User: The target is a PTS EIIB type-2 domain-containing protein from the Terrabacteria group, and the binder is a nanobody.

Target: MSKEIKILSVCGSGTVTSSMVANMLIDMFTDEGYSVKAVETMPSEMETICAREKFDLIAHASPISDNYGIPALSSIGLITGMGVDEFKEKALNIFHDAGK

Starting nanobody: QLQLVESGGGLVQPGGSLRLSCEASGFTFDISTEGWYRQAPGKQRELVAFIVSDGFTYYADSVKGRFTISRDNAKNTVYLQMNSLRPEDTAIYYCAKPVYSSERFYRGRTHYWGKGTPVTVSS

Here is the predicted structure of the unmutated complex.
Amino acid sequence: MSKEIKILSVCGSGTVTSSMVANMLIDMFTDEGYSVKAVETMPSEMETICAREKFDLIAHASPISDNYGIPALSSIGLITGMGVDEFKEKALNIFHDAGK
Amino acid sequence: QLQLVESGGGLVQPGGSLRLSCEASGFTFDISTEGWYRQAPGKQRELVAFIVSDGFTYYADSVKGRFTISRDNAKNTVYLQMNSLRPEDTAIYYCAKPVYSSERFYRGRTHYWGKGTPVTVSS
Repeated sequence: MSKEIKILSVCGSGTVTSSMVANMLIDMFTDEGYSVKAVETMPSEMETICAREKFDLIAHASPISDNYGIPALSSIGLITGMGVDEFKEKALNIFHDAGK
Repeated sequence: QLQLVESGGGLVQPGGSLRLSCEASGFTFDISTEGWYRQAPGKQRELVAFIVSDGFTYYADSVKGRFTISRDNAKNTVYLQMNSLRPEDTAIYYCAKPVYSSERFYRGRTHYWGKGTPVTVSS
């Protein structure tokens, strides 16, 4: 059974942008053999969602004020197309450090 | 061929304003994303602001509250209104547009860059 990764994808606006980033995250880590769930949200909803669910990573394209004890990485590079490999490498290190 | 042409740069005193324009031409397609970048002498190129046609915007921390990115879809033009300019804003400003490949959602991108428009903030 594939290891499961749940990612909280935070985008402050733009439903197409939010969906695009979530799909990129799913593709990126499915390529690495994970079973991936990406939950889309906006910064104002993060506290509620993080209180109810566990996440392995917060990927945020919008500024956030609190990561709620969850490792966080900026995902703006997935939108700009720059630094995508660096983002992937950092995320994989986070997953590996957590035993995934 | 798709071209991105920046304009509006120049010399300005601290506290002044400039409006940069990035006009896309020579290509007919969905223009959904564009960004402004800058490169100061001896530094790496950095993202300043980014806009997507669906309303997403992003600003670097160093420019929030001073710069505003906007888009005129009828003119295929993206603007960067730069207010309260500081000497550290001095750089060559580039407009850029990523084009996503259909091969993989996060791979296979081609980036189109403008030639840059210099901005100097000095007394």

What is the site like?

Advisor: It is mostly helical and largely hydrophobic. It takes in the start of a target helix at V16 and T17, M20 and M24 further along, acidic D27 and D31, and a patch from I76 to M82. Numbering is sequential along each chain, not by an antibody scheme. All structures and outcomes here come from comparing computed models, not from measurement.

User: Would you expect Y58V, Y106P and H111A to loosen this binder's hold?

Advisor: Yes, the predicted hold loosens. In the starting binder, Y58 touches target I76, Y106 lies against M24 and hydrogen-bonds to D31, and H111 bonds to the T80 backbone. The variant has no reliable pose, and no single replacement can be blamed. The start remains the parent, the best design so far.

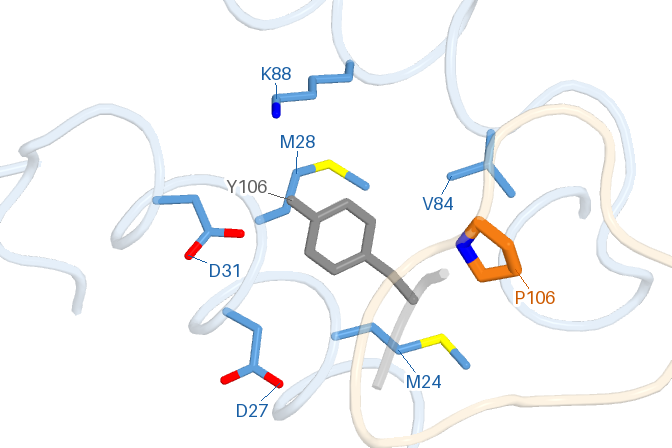
Y106P laid onto the parent's pose near target M24, D27 and D31, with the old side chain gray, the new orange and target residues blue. Here and below, any dashes link polar atoms that lie close in one sampled model; a bond that most other predictions lack is treated as absent in the text.

User: I'm worried Y106V alone might wreck binding. Should I be?

Advisor: Yes, binding is predicted to worsen greatly. This CDR3 tyrosine spans target M24, D27, M28, D31 and V84, and with valine the binder cannot be placed reliably. This parent may depend on the ring's reach or its hydroxyl.

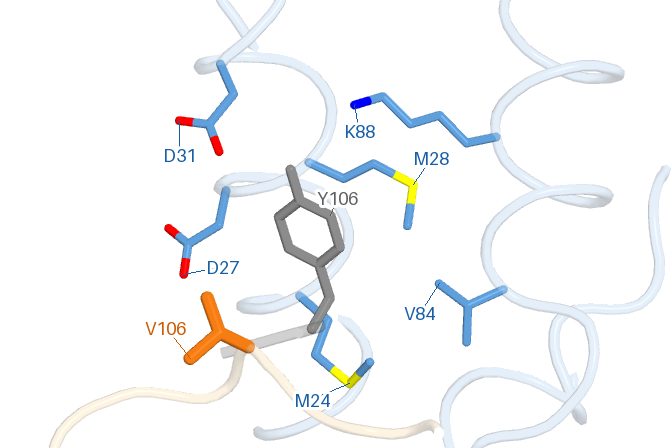
Y106V near target M24, M28, D31 and V84.

User: In the model, do T33V, F105L and Y106V together tighten or loosen the complex?

Advisor: They tighten the modelled complex, making this the new parent. In CDR1, V33 meets target I79, where threonine had no steady contact. In CDR3, L105 and V106 both touch target M24, though the tyrosine's other contacts go, and binder F56 leaves target I76. Since Y106V alone does badly, one or both companions must compensate, perhaps through the new hydrophobic contact.

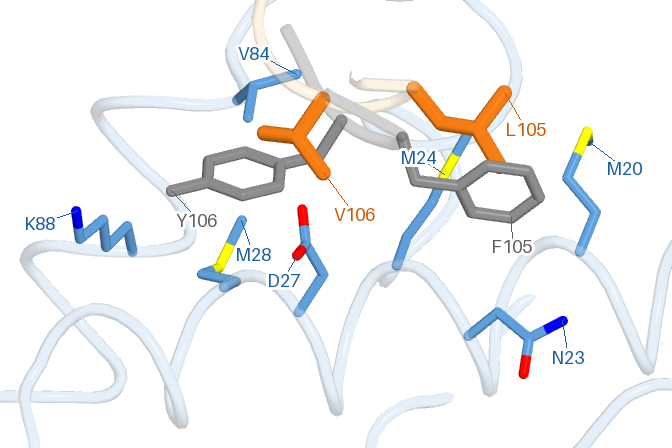
Y106V and F105L near target M20, N23 and M24.

User: Would one expect R107H to bind less well than the parent?

Advisor: No, comparable binding is predicted, and the parent stays. Binder R107 forms a salt bridge with target D31 but sits near positive K88, while histidine only grazes D31. Losing an attraction and a repulsion may cancel out.

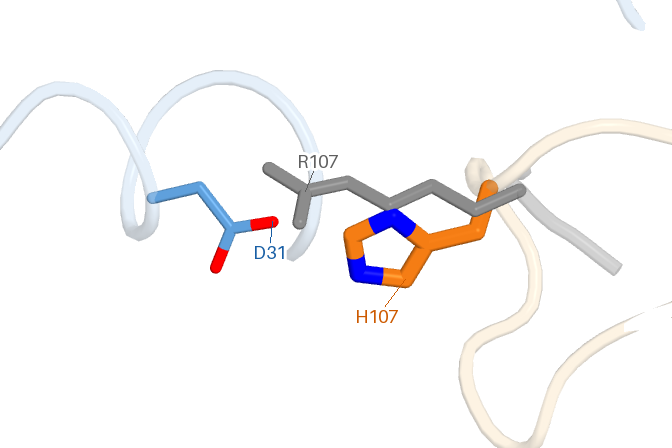
R107H near target D31.

User: Estimate whether F50V, F56L and L105I improve, impair or maintain binding.

Advisor: They are predicted to impair it severely, leaving no trustworthy pose. In the parent's CDR2, F50 covers target I76, I79 and T80, and F56 covers C11, S13, T17 and A61. Shrinking both rings may leave gaps, though the change at binder L105, beside target M24, could also matter.

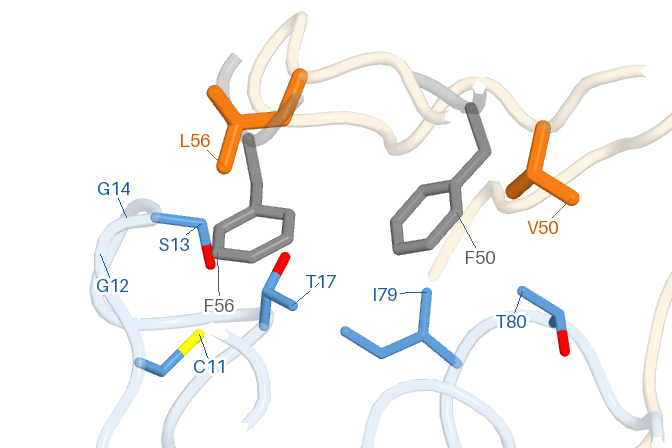
F56L and F50V near target C11, T17, I79 and T80.

User: Would you expect R107K to loosen the hold?

Advisor: No, the predicted hold is about the same, so arginine stays. Lysine keeps the charge but has no steady target contact, again suggesting that the bridge to target D31 brings little net benefit.

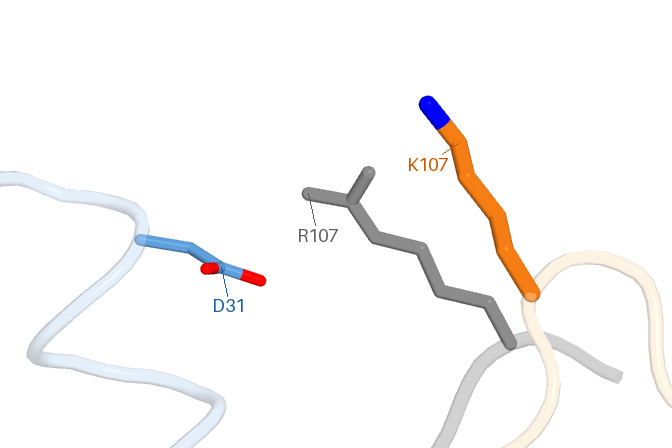
R107K near target D31.

User: Should I worry that V33Y might wreck binding?

Advisor: Yes, predicted binding is far worse. Binder V33 rests against target I79, and with tyrosine no dependable pose emerges. A space that accepts threonine or valine is probably too small for the ring.

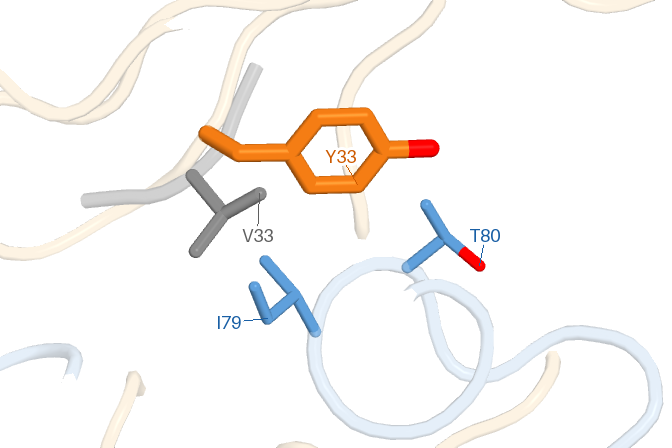
V33Y near target I79 and T80.

User: Does P98V tighten or loosen the modelled complex?

Advisor: It tightens it in the model and is carried forward. In CDR3, P98 brushes target I79 and T80, and valine brushes only T80, which hardly explains the gain. Elsewhere, binder Y100 gains contact with target M20, binder R104 loses a salt bridge to target D31, and binder R107 is no longer near target K88. Removing proline may let the loop settle differently.

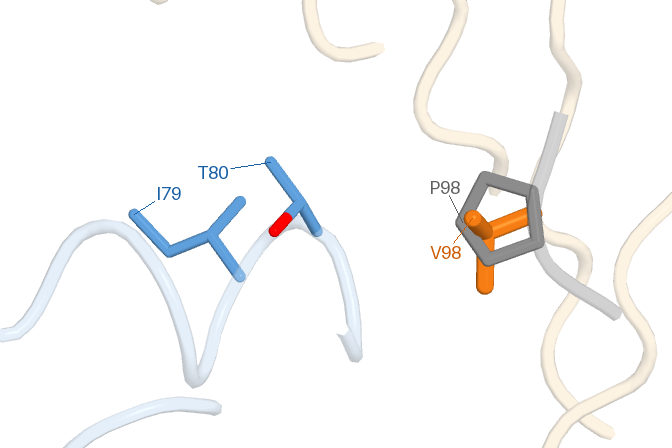
P98V near target I79 and T80.

User: Would one expect the variant with D54E, F56L and R109K to bind less well than the parent?

Advisor: Yes, much weaker binding is predicted, with no reliable pose. In the parent's CDR2, D54 hydrogen-bonds to target T17 and the backbone of V16 and T17. A carboxylate suits the exposed amides at a helix start, and glutamate may overshoot them. But this round also alters binder F56, against target C11, T17 and A61, and binder R109, against target G81, so the cause is unresolved.

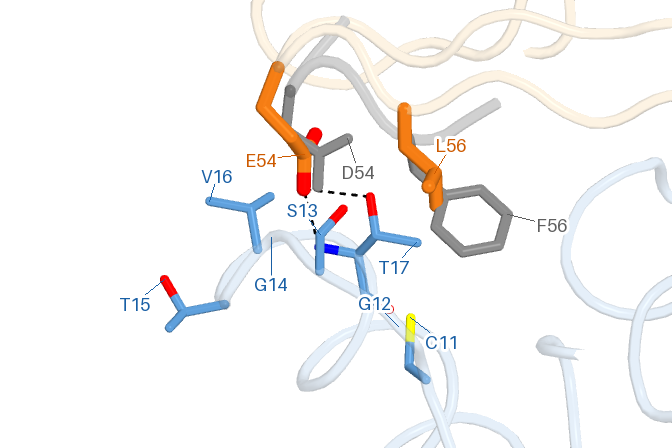
D54E and F56L near target C11, G14, V16 and T17.

User: What is your estimate for I31W, D54W and F56M: improved, impaired or maintained binding?

Advisor: Greatly impaired, by prediction, and the binder's placement is uncertain. Tryptophans replace binder I31, which touches target V16, and the hydrogen-bonding D54, while methionine replaces the F56 ring. Crowding and lost hydrogen bonds are both plausible.

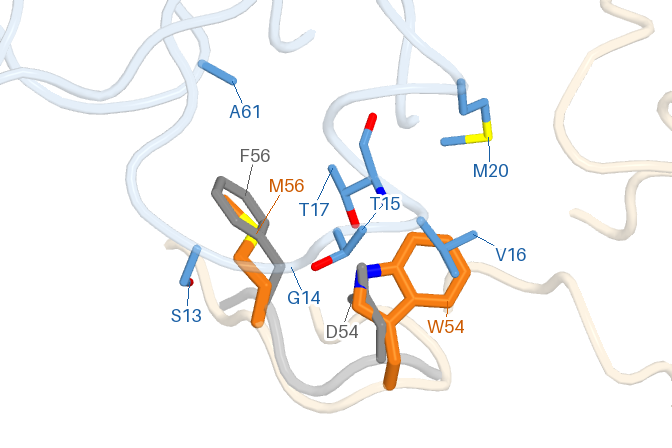
D54W and F56M laid onto the parent's pose near target G14, V16, T17 and A61.

User: Would you expect D54F alone to loosen the hold?

Advisor: Yes, the predicted hold loosens sharply, with no convincing pose. Phenylalanine is bulky and cannot make aspartate's hydrogen bonds to target V16 and T17. This round isolates the position and suggests it needs a small polar acceptor.

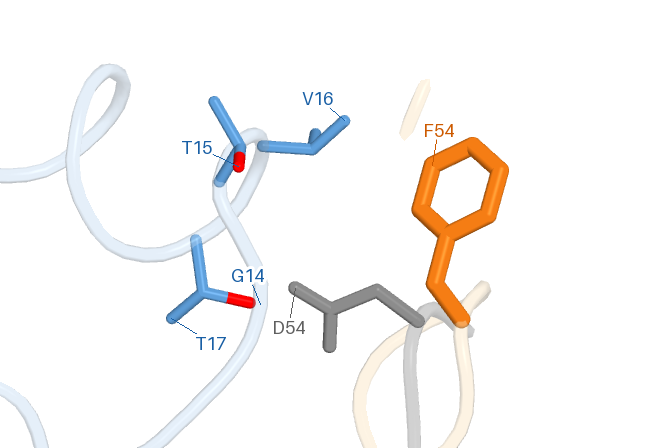
D54F near target G14, T15, V16 and T17.

User: I'm worried about V52N, R109L and H111S. Should I be?

Advisor: Yes, binding is predicted to fall steeply. In CDR2, V52 skims target T17 and I79. Asparagine there hydrogen-bonds to T17, but binder D54 loses its bonds to that residue, possibly through competition. Binder S111 lacks histidine's bond to the target T80 backbone, and binder F50 leaves T80. New contacts, including binder L109 with target M24 in addition to G81, do not make up the difference.

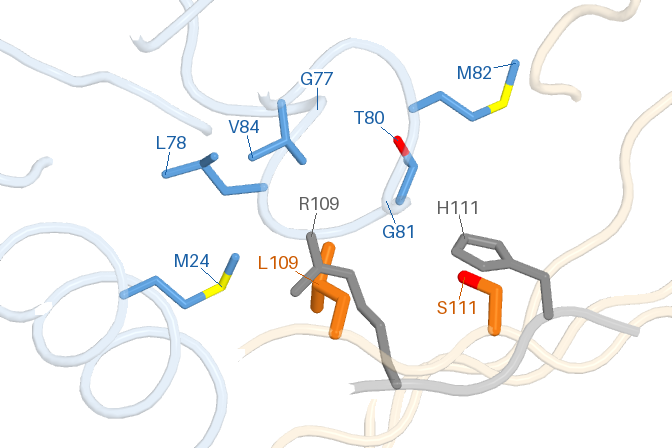
R109L and H111S near target M24, T80 and G81.

User: In the model, do F29Y, I31L and G108N tighten or loosen the complex?

Advisor: They tighten the modelled complex, and all three enter the parent. In CDR1, L31 keeps isoleucine's contact with target V16 and adds M20. Binder E103 also gains contact with V16 and bonds through its backbone to target N23. Binder positions 29 and 108 have no steady target contact before or after. Leucine's hydrophobic fit is a plausible cause, but its companions could act by shaping the loops.

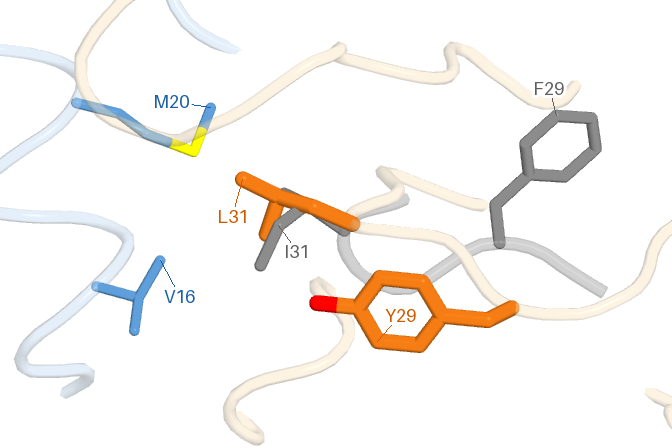
I31L and F29Y with target V16 and M20.

User: Would one expect V52E to bind less well than this parent?

Advisor: Yes, far weaker binding is predicted, and no clear pose forms. Valine lightly touches target T17 and I79. Glutamate would probably bury a charge there, close to the binder's own negative D54.

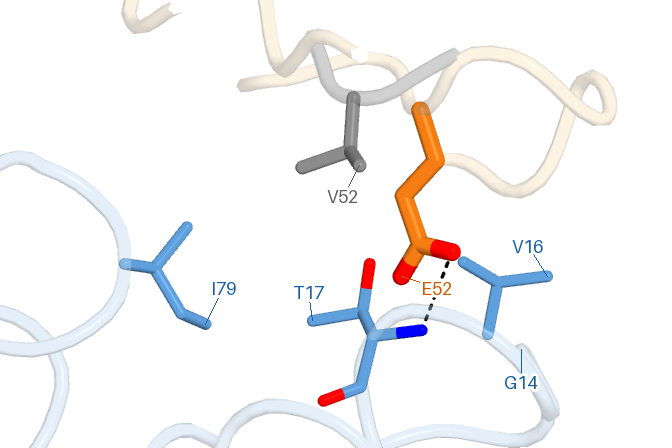
V52E near target T17 and I79.

User: Estimate whether V52L, Y100F and H111A improve, impair or maintain binding.

Advisor: They are expected to impair it greatly. Binder L52 makes fuller contact than valine, meeting target T17, M20 and I79. Binder F100 still touches target M20 and M24 but, lacking the hydroxyl, loses the bonds to the L78 and I79 backbone. Binder A111 gives up target T80 and G81, and binder L31 and E103 leave target V16. The lost hydrogen bonds may outweigh the added packing, though leucine could also be crowding its neighbours.

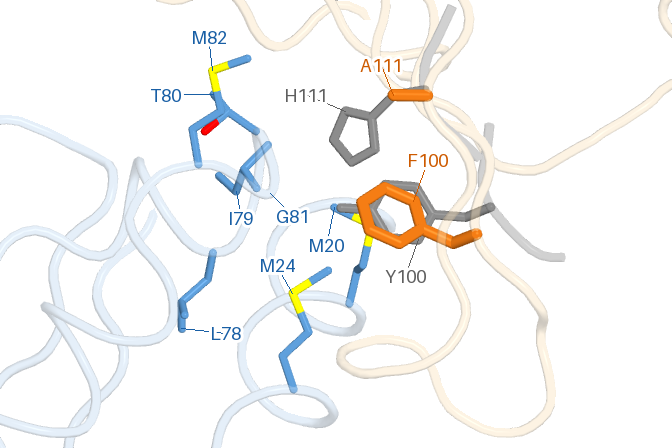
Y100F and H111A near target M20, M24, L78, I79 and T80.

User: Would you expect F50D, Y58D and Y100R to loosen the hold?

Advisor: Yes, the predicted hold is much looser, with no credible pose. In the parent, these rings cover hydrophobic target surface: F50 at I76 and I79, Y58 at I76, and Y100 at M20 and M24. Charged groups probably pay too much to shed water there.

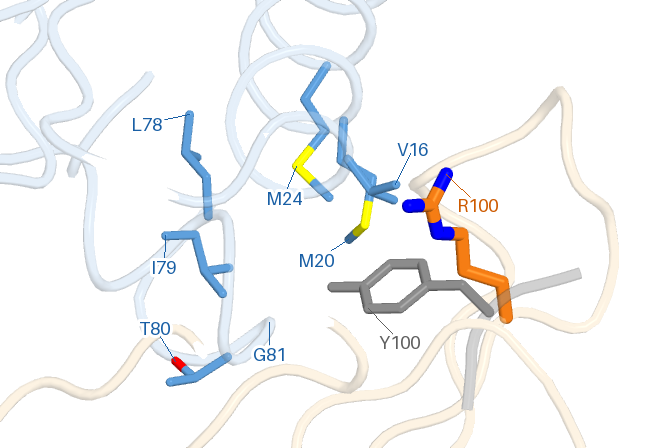
Y100R laid onto the parent's pose near target M20, M24, L78 and I79.

User: Should I worry that F50H, F56S and H111Y might wreck binding?

Advisor: Yes, binding is predicted to be far worse, and the pose is unresolved. Binder F50 and F56 give way to more polar residues beside target I79 and A61 respectively, while tyrosine may be too long to copy binder H111's bond to target T80. Their effects cannot be separated.

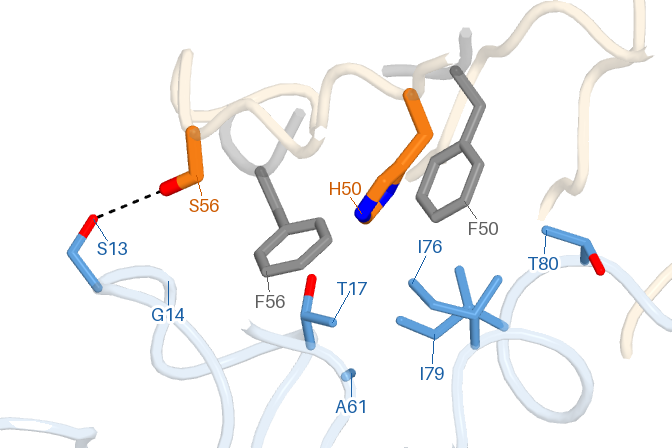
F56S and F50H near target T17, A61, I76 and I79.

User: Which design is best overall?

Advisor: The one carrying F29Y, I31L, T33V, P98V, F105L, Y106V and G108N. It is predicted to bind far better than the start, with a confidently modelled interface.

Final nanobody: QLQLVESGGGLVQPGGSLRLSCEASGFTYDLSVEGWYRQAPGKQRELVAFIVSDGFTYYADSVKGRFTISRDNAKNTVYLQMNSLRPEDTAIYYCAKVVYSSERLVRNRTHYWGKGTPVTVSS

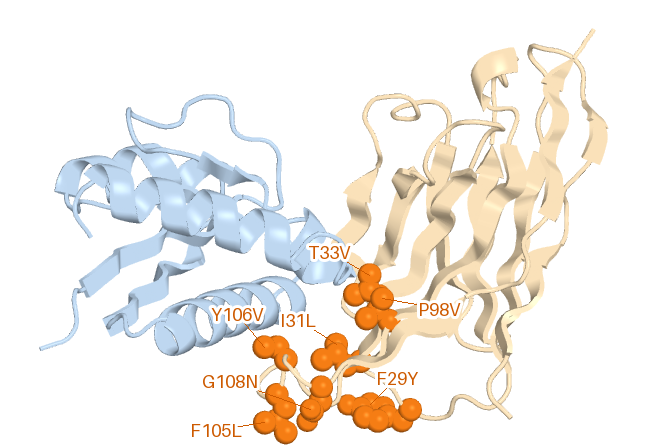
The final complex, with the target pale blue, the binder pale orange and side chains that differ from the start as orange spheres.

User: What does this target want from a binder?

Advisor: The predictions favor hydrogen bonds to the target's backbone, surrounded by hydrophobic packing. Binder D54 bonds at target V16 and T17, binder Y100 at L78 and I79, and binder H111 at T80. The case for D54 is the most direct, since the other two change only in combinations.

For packing, they favor aromatic rings at binder 50, 56 and 58, a compact valine at 33 against target I79, and leucine at 31 against target V16 and M20. Framework W113 covers target M82. Valine is preferred to proline at binder 98, while valine at 106 does well only once V33 and L105 accompany it. Binder 107 tolerates arginine, lysine or histidine.

The predictions argue against large rings at binder 33 or 54, a negative charge at 52, and combinations that strip the aromatic rings or trade backbone hydrogen bonds for extra contacts.